Client: The target is a type II toxin-antitoxin system RelE/ParE family toxin from Flavobacteriaceae.

Target sequence: MIAILWTNRARNDYWQNISYLEEKWTLKEVYHFMDKVEAFLDLLANGNLAFKTTNYKFVYEVPVTKHVSLFYKVASDNSIELLRFWNSYQDPEKFTL

Starting nanobody: QVQLVESGGGLVQAGGSLRLSCAASRSLNRGWIMGWYRQAPGKQRELVADIFSKYLAFYADSVKGRFTIARDNAKNTAYLQMNSLKPEDTAVYYCNARHVLSPDDELWGQGTQVTVSS

Here is the predicted structure of the unmutated complex.
Amino acid sequence: MIAILWTNRARNDYWQNISYLEEKWTLKEVYHFMDKVEAFLDLLANGNLAFKTTNYKFVYEVPVTKHVSLFYKVASDNSIELLRFWNSYQDPEKFTL
Amino acid sequence: QVQLVESGGGLVQAGGSLRLSCAASRSLNRGWIMGWYRQAPGKQRELVADIFSKYLAFYADSVKGRFTIARDNAKNTAYLQMNSLKPEDTAVYYCNARHVLSPDDELWGQGTQVTVSS
Repeated sequence: MIAILWTNRARNDYWQNISYLEEKWTLKEVYHFMDKVEAFLDLLANGNLAFKTTNYKFVYEVPVTKHVSLFYKVASDNSIELLRFWNSYQDPEKFTL
Repeated sequence: QVQLVESGGGLVQAGGSLRLSCAASRSLNRGWIMGWYRQAPGKQRELVADIFSKYLAFYADSVKGRFTIARDNAKNTAYLQMNSLKPEDTAVYYCNARHVLSPDDELWGQGTQVTVSS
């Protein structure tokens, strides 16, 4: 099993996405987001790594939902670090890792 | 109404282990954070650990590496495995549950005493 490590930014992004979905969408969308995130983290923890590369070395992007991408990096042979849960409704010029 | 029932507390020698359980009387699967707080005499209640999902848990610095929180959604139960116990861990441990969309609607257990003797 690969360890899943959360950066503070990824934790904040996760809760901000939940708040956004609850405010602007529906409770169904909130639960869908939660379920999709858990499913993707199961895949990562089991070593299923088949995702889009990025411009940043060792950083990968995965679409969790239609509008939210997870950015992560391989931190070691046995760990993955979650970097961002980026919501596409945000200004792309504000994106940082 | 949802009730939280703790079990697994007791007296243990320093260096020992205990496993706390917190069972909810009905499903708390979606959107609920479950965890433990503790309160020693004369001190404020403090967060020990909580868990939102299989992959999203938080630990107080004082327990990192010694305590592990886990959750079994099929049994509506959270578990706190406490290893390498120290006298400083002596406290009443309270199970807590809160929903991320209604954080003011907290649920509390009655508490279970953990006493670590030297």

Consultant: All structures and binding effects here are computed predictions, not experimental measurements.

Client: The first trial gives the nanobody Arg30Phe, Lys54Asn, Tyr55Thr and His99Trp. What happens?

Consultant: The set is predicted to weaken binding greatly. Originally, binder Arg30 and Lys54 form salt bridges with target Asp35 and Asp42 respectively, while binder Tyr55 lies against target Ile4, Leu41, Asp42 and Ala45. The variant cannot be placed reliably, perhaps because it loses both charges and the tyrosine ring.

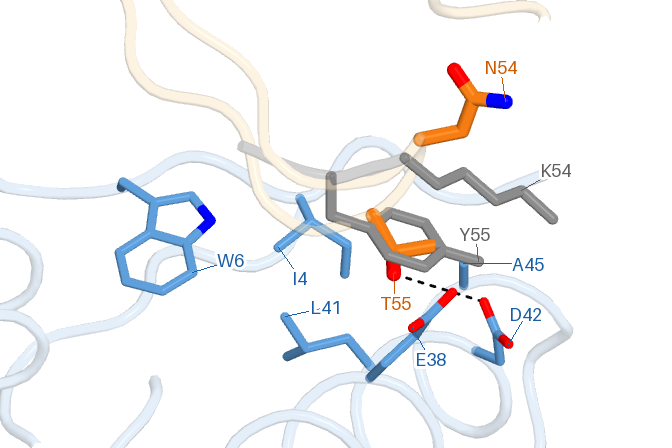
Tyr55Thr and Lys54Asn, with old side chains gray, new ones orange, and target residues including Ile4, Leu41 and Asp42 blue. Here and below, any dashes link polar atoms that lie close in one sampled model; the description keeps to bonds found in a majority of the models.

Client: What about Arg30Ala with Leu56Asp?

Consultant: They are expected to hurt badly. Leu56, in the binder's CDR2 loop, nestles against target Trp6, Arg11, Tyr14 and Trp15. No dependable complex emerges, but burying a carboxylate among those rings is probably costly, and alanine cannot keep the bridge to target Asp35.

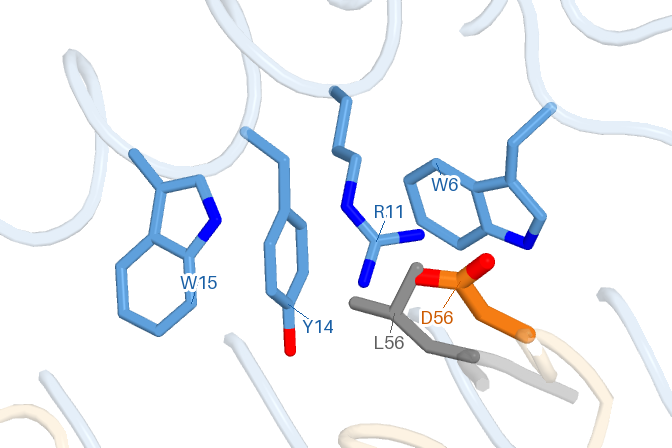
Leu56Asp beside target Trp6, Arg11, Tyr14 and Trp15.

Client: And Arg30Leu with Leu101Pro?

Consultant: The calculation disfavors the pair. Leu101, in the binder's CDR3, touches target Glu22 and Leu27. Proline could bend that loop, while leucine at 30 removes a charge, though the new contacts are uncertain.

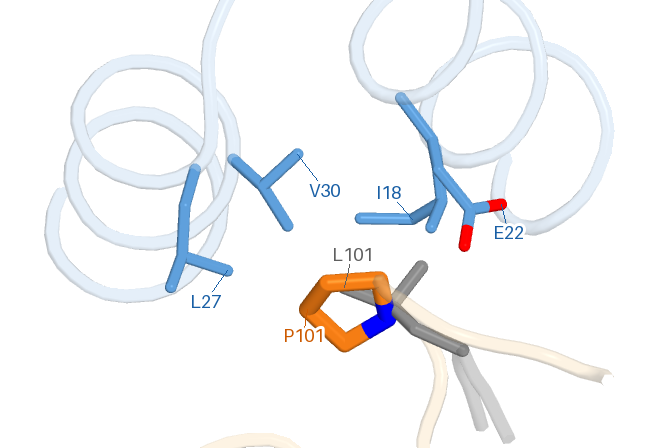
Leu101Pro near target Ile18, Glu22, Leu27 and Val30.

Client: How do Arg30Lys, Ile33Ser, Leu56Pro and Val100Ala fare?

Consultant: They are expected to reduce affinity sharply. Binder Leu56 and Val100 rest on target Trp15, which binder Ile33 grazes. Stripping nonpolar surface from around that ring may explain why the variant finds no convincing fit.

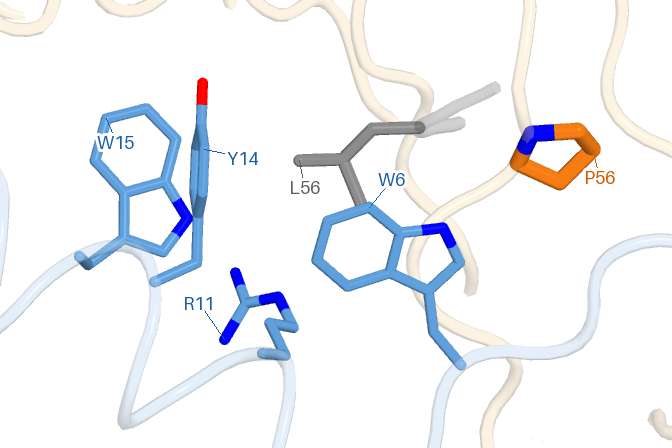
Leu56Pro with target Trp6, Arg11, Tyr14 and Trp15.

Client: What comes of Asn29Ser, Ser53Thr, Ala57Lys and Phe58Asp?

Consultant: These are predicted to strengthen binding, and the variant becomes the incumbent, the design that further mutations build on. The contacts do not explain the gain. Binder position 53 still skims target Glu38, position 57 keeps its backbone hydrogen bond to target Arg11, and positions 29 and 58 have no stable partner before or after.

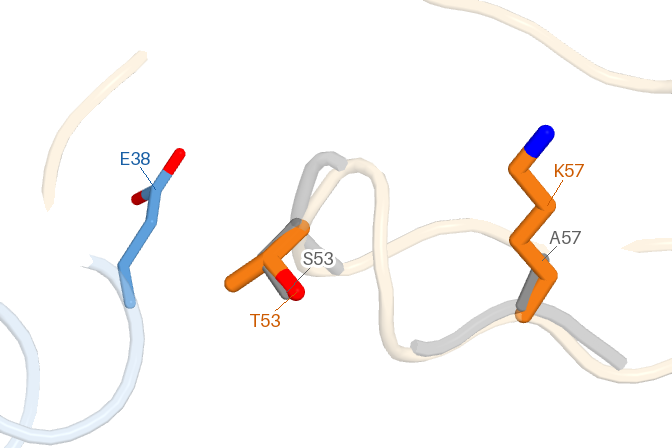
Ala57Lys and Ser53Thr, shown with target Glu38.

Client: Next come Phe52Gly, Lys54Val, Tyr55Phe and Leu56Lys.

Consultant: That combination is strongly disfavored by the calculation. Binder Phe52 covers target Tyr14, Trp15 and Met34, and glycine has no side chain to do so. The set also removes polar groups that engage target Asp42 and puts a charge at 56. Without a trustworthy structure, any of these could be responsible.

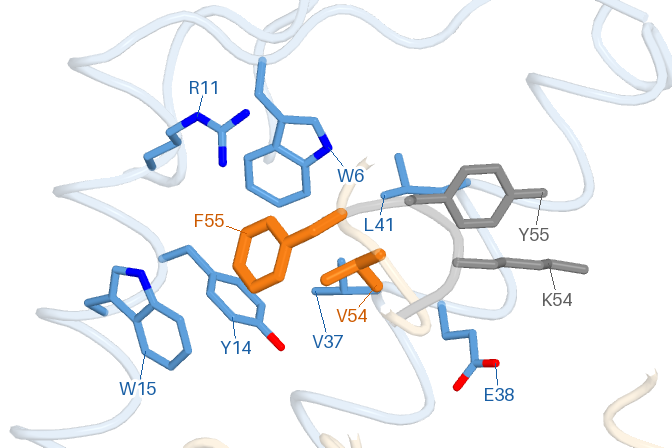
Tyr55Phe and Lys54Val with target residues including Trp6, Glu38 and Leu41.

Client: What do Gly31Leu and His99Asn do?

Consultant: They are expected to enhance affinity greatly, and both join the incumbent. In CDR1, binder Gly31 only brushes target Tyr31 and Met34, whereas leucine settles against target Leu27, Val30 and Tyr31. Binder position 99 gives up a faint contact with target Tyr31. Elsewhere, binder Arg30 gains target Met34, and binder Leu101 gains target Ser19. Covering a hydrophobic patch is a plausible cause, although neither mutation is tested alone.

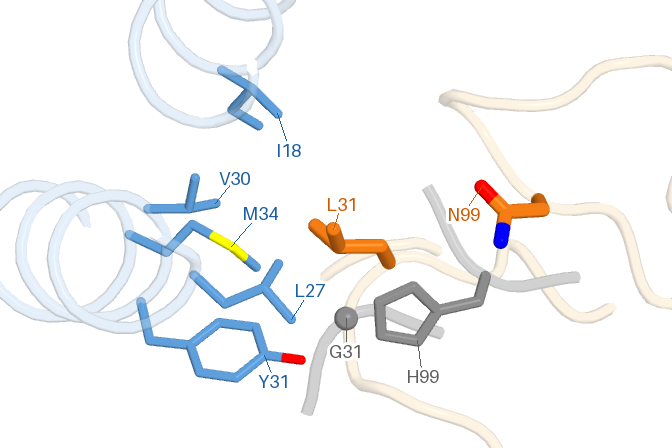
Gly31Leu and His99Asn near target Leu27, Val30, Tyr31 and Met34.

Client: How about Ser29Thr, Arg30Lys, Leu31Phe and Tyr55Asp?

Consultant: Binding is predicted to weaken severely. Binder Tyr55 lies against target Glu38 and Asp42, so aspartate there would probably be repelled. Phenylalanine might also fit the patch at target Leu27 less well than leucine, but the variant's placement is unresolved.

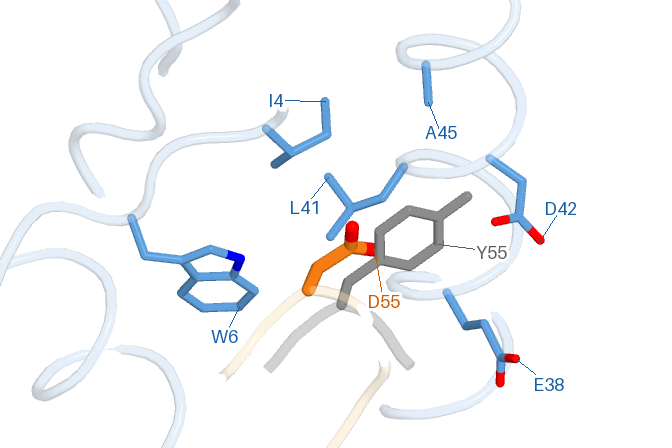
Tyr55Asp amid target Ile4, Glu38, Leu41 and Asp42.

Client: And Trp32Phe, Lys54Glu, Pro103Lys and Asp105Leu?

Consultant: This set is expected to help, and all four are carried forward. Binder Lys54 trades salt bridges with target Glu38 and Asp42 for a backbone hydrogen bond to Glu38. Binder Thr53 and Tyr55 also gain hydrogen bonds to Glu38, while binder Leu56 loses its packing against target Arg11. The other three mutated positions make no lasting contact either way. An acid beside acids is surprising; the new hydrogen bonds may compensate, but no single mutation can take the credit.

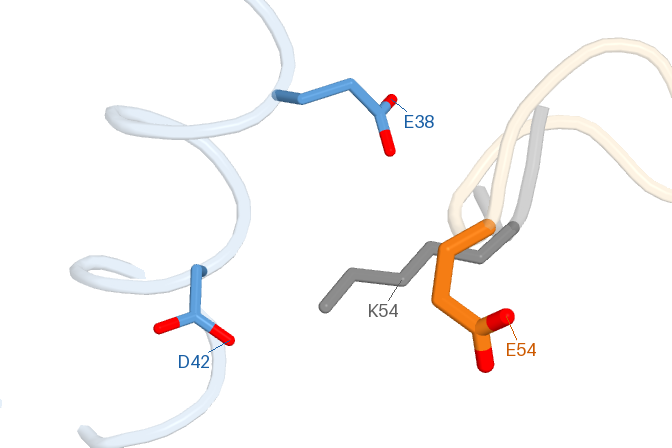
Lys54Glu beside target Glu38 and Asp42.

Client: What follows from Arg30Pro, Ile33Tyr, Tyr55Lys and Val100Leu?

Consultant: They are expected to reduce affinity markedly. Binder Arg30 now has a backbone hydrogen bond to target Tyr31 as well as its salt bridge, and proline lacks both an amide hydrogen and a charge. The ring at 55 goes too, and larger residues at 33 and 100 might crowd target Trp15. No reliable arrangement is available to confirm this.

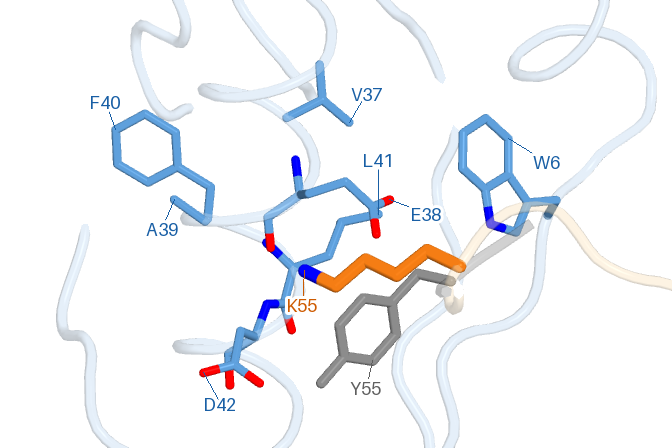
Tyr55Lys, overlaid on the incumbent's pose, with target Trp6, Glu38, Leu41 and Asp42.

Client: Suppose the mutations are Arg30Asn, Phe52Pro, Tyr55Asp and Leu56Ile?

Consultant: The calculation heavily disfavors them. Binder Phe52 and Tyr55 supply broad packing, with Phe52 now reaching target Ile18 too. Losing both rings plausibly dismantles the core of the interface, and no clear binding mode remains.

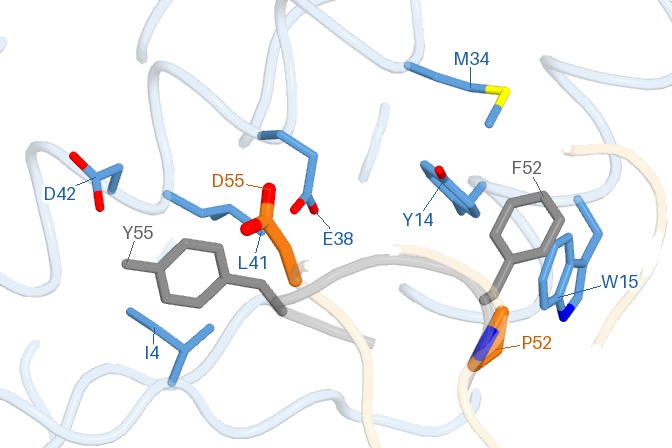
Tyr55Asp and Phe52Pro, superimposed on the incumbent's pose, with target Tyr14, Trp15, Met34 and Asp42.

Client: What about Leu31Phe, Glu54Asp, Tyr55Phe and Asp58Tyr?

Consultant: These are predicted to weaken binding greatly. In the incumbent, binder Asp58 forms a salt bridge with target Arg11, and binder Tyr55 hydrogen-bonds to target Asp42. Removing that charge and the tyrosine hydroxyl may cost both links, though the variant's geometry is uncertain.

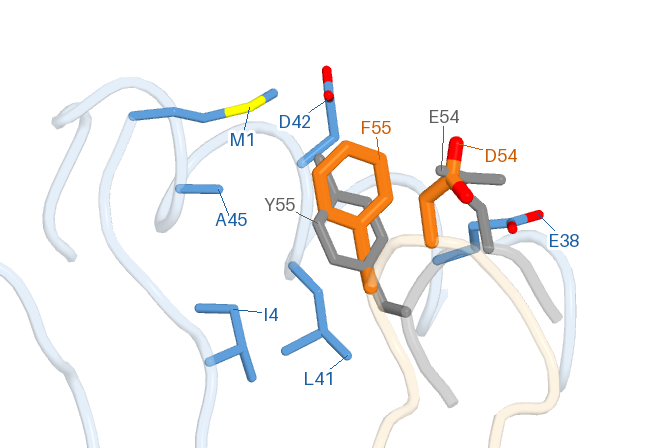
Tyr55Phe and Glu54Asp near target Glu38, Leu41 and Asp42.

Client: And Leu31Pro, Tyr55Asp, Asp58Glu and Val100Ile?

Consultant: They are expected to hurt severely. The changes at 58 and 100 are conservative, so suspicion falls on aspartate facing the target's acids and on proline replacing the leucine that meets target Leu27 and Tyr31. There is no credible complex to settle it.

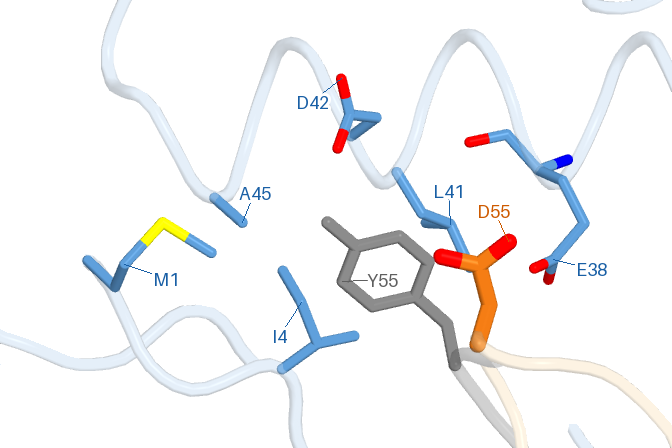
Tyr55Asp, placed on the incumbent's pose, with target Ile4, Glu38 and Asp42.

Client: How does Leu31Met with Thr53Ser compare?

Consultant: The pair is disfavored by the calculation. Methionine keeps target Tyr31 but exchanges Leu27 for Val30 and Met34. Binder Thr53 packs against and hydrogen-bonds to target Glu38, which serine hardly reaches. Binder Glu54 and Tyr55 lose their backbone bonds to Glu38 too, and binder Leu101 leaves target Ser19. Threonine's methyl group may help hold CDR2 in position.

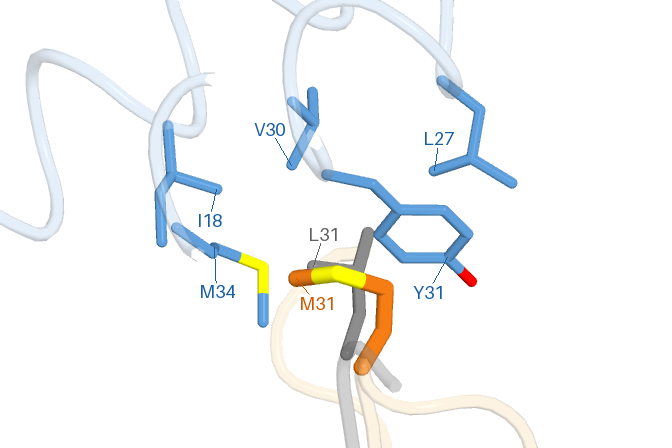
Leu31Met among target Leu27, Val30, Tyr31 and Met34.

Client: What of Ser29Glu, Glu54Asp, Tyr55Leu and Leu101Met?

Consultant: Affinity is expected to fall steeply. Leucine at 55 offers neither a ring nor a hydroxyl for target Asp42, and methionine at 101 may disturb packing against target Ile18, Ser19 and Glu22. Both ideas are tentative, since the variant has no well-defined placement.

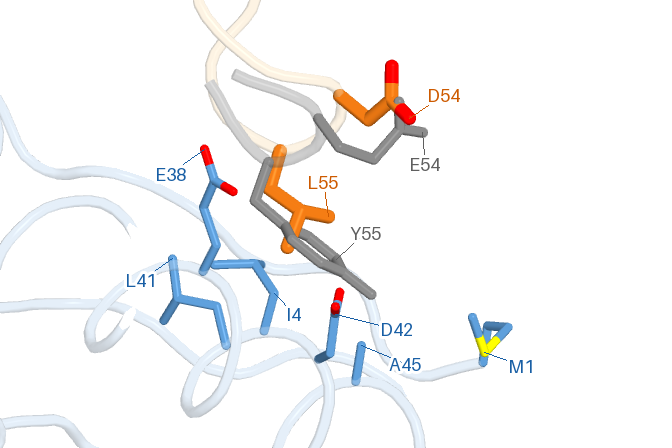
Tyr55Leu and Glu54Asp beside target Ile4, Glu38 and Asp42.

Client: Then Leu31Glu with Thr53Met?

Consultant: They are predicted to weaken binding. Glutamate touches and hydrogen-bonds to target Tyr31 but loses Leu27. Methionine leans on target Met34 and Glu38 without threonine's hydrogen bond. Binder Tyr55 lets go of Glu38, and binder Glu54 now sits close to the like charges of target Glu38 and Asp42, suggesting that this acid is tolerated only when the loop is suitably positioned.

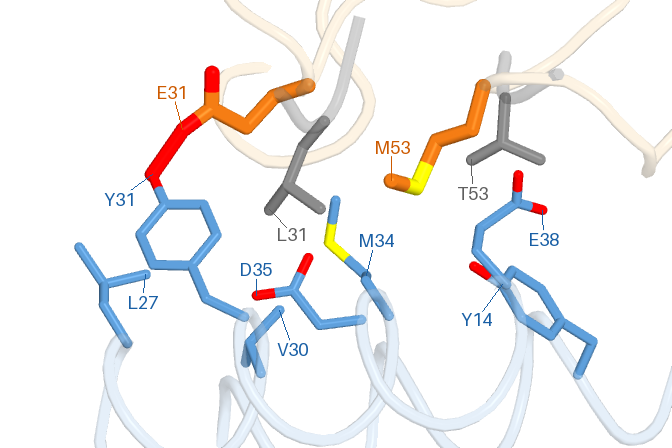
Thr53Met and Leu31Glu with target Leu27, Tyr31, Met34 and Glu38.

Client: How do Ser29Asp, Leu31Gly, Tyr55His and Ser102Asp fare?

Consultant: They are expected to reduce affinity. Histidine preserves the hydrogen bond to target Asp42 and the backbone bonds to Trp6 and Glu38, but loses Ile4 and Ala45. Glycine merely grazes target Tyr31, and binder Phe52 and Leu101 both lose target Ile18. The new aspartates add no contacts. A ring that can hydrogen-bond may be a partial substitute for tyrosine.

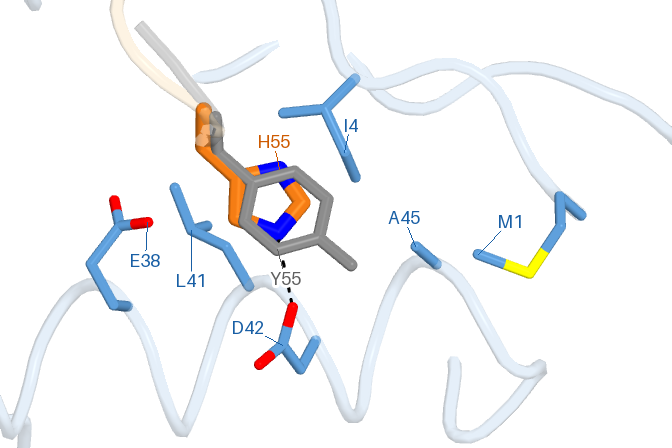
Tyr55His with target Ile4, Glu38, Leu41, Asp42 and Ala45.

Client: And Ser29Arg, Thr53Tyr, Tyr55Phe and Leu56Tyr?

Consultant: The calculation strongly disfavors this set. Tyrosines may be too bulky where binder Thr53 meets target Glu38 and where binder Leu56 meets the target's aromatic rings, and position 55 again loses its hydroxyl. The resulting contacts cannot be assigned reliably.

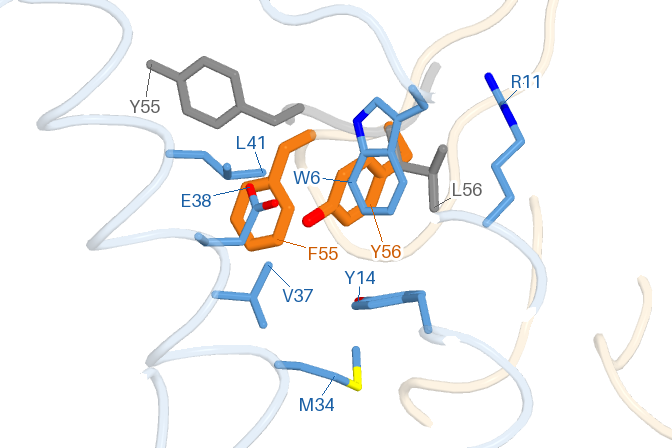
Tyr55Phe and Leu56Tyr, overlaid on the incumbent's pose, with target Trp6, Arg11, Tyr14 and Glu38.

Client: Which design is best overall?

Consultant: The incumbent from the ninth trial, which is predicted to bind far more strongly than the start and has a confidently modelled interface. It carries Asn29Ser, Gly31Leu, Trp32Phe, Ser53Thr, Lys54Glu, Ala57Lys, Phe58Asp, His99Asn, Pro103Lys and Asp105Leu.

Final nanobody: QVQLVESGGGLVQAGGSLRLSCAASRSLSRLFIMGWYRQAPGKQRELVADIFTEYLKDYADSVKGRFTIARDNAKNTAYLQMNSLKPEDTAVYYCNARNVLSKDLELWGQGTQVTVSS

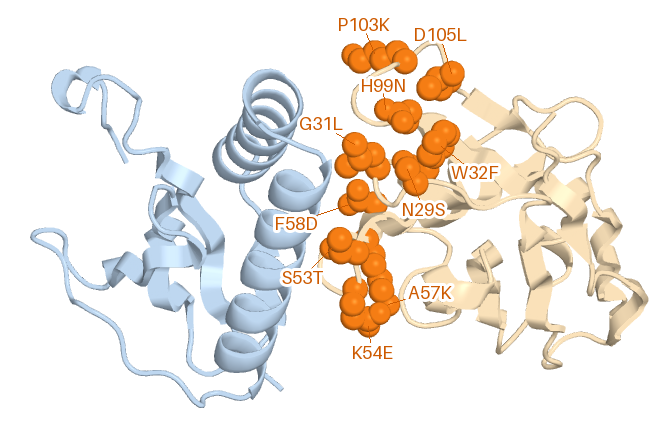
The whole final complex, with the target pale blue, the binder pale orange, and side chains that differ from the start as orange spheres.

Client: So what does this target want from a binder?

Consultant: The predictions favor a hydrophobic core edged by specific polar contacts. In CDR2, that means binder Phe52 and Leu56 against target Tyr14 and Trp15, and binder Tyr55 combining broad packing with a hydrogen bond to target Asp42. Threonine at 53 suits target Glu38, and aspartate at 58 pairs with target Arg11. Position 54 need not be positive, despite the nearby acids.

In CDR1, they favor arginine at 30 for target Asp35 and leucine at 31 for target Leu27 and Tyr31. Aliphatic side chains complete the surface, with binder Ile33 and Val100 on target Trp15, and binder Leu101 on target Ile18, Ser19 and Glu22.

They disfavor sets that replace binder Arg30, Leu31 or Tyr55, remove the ring at 52, put a charge at 56, add bulk at 53, or introduce proline at contact positions. Because every trial changes several residues, each single-position preference remains an inference.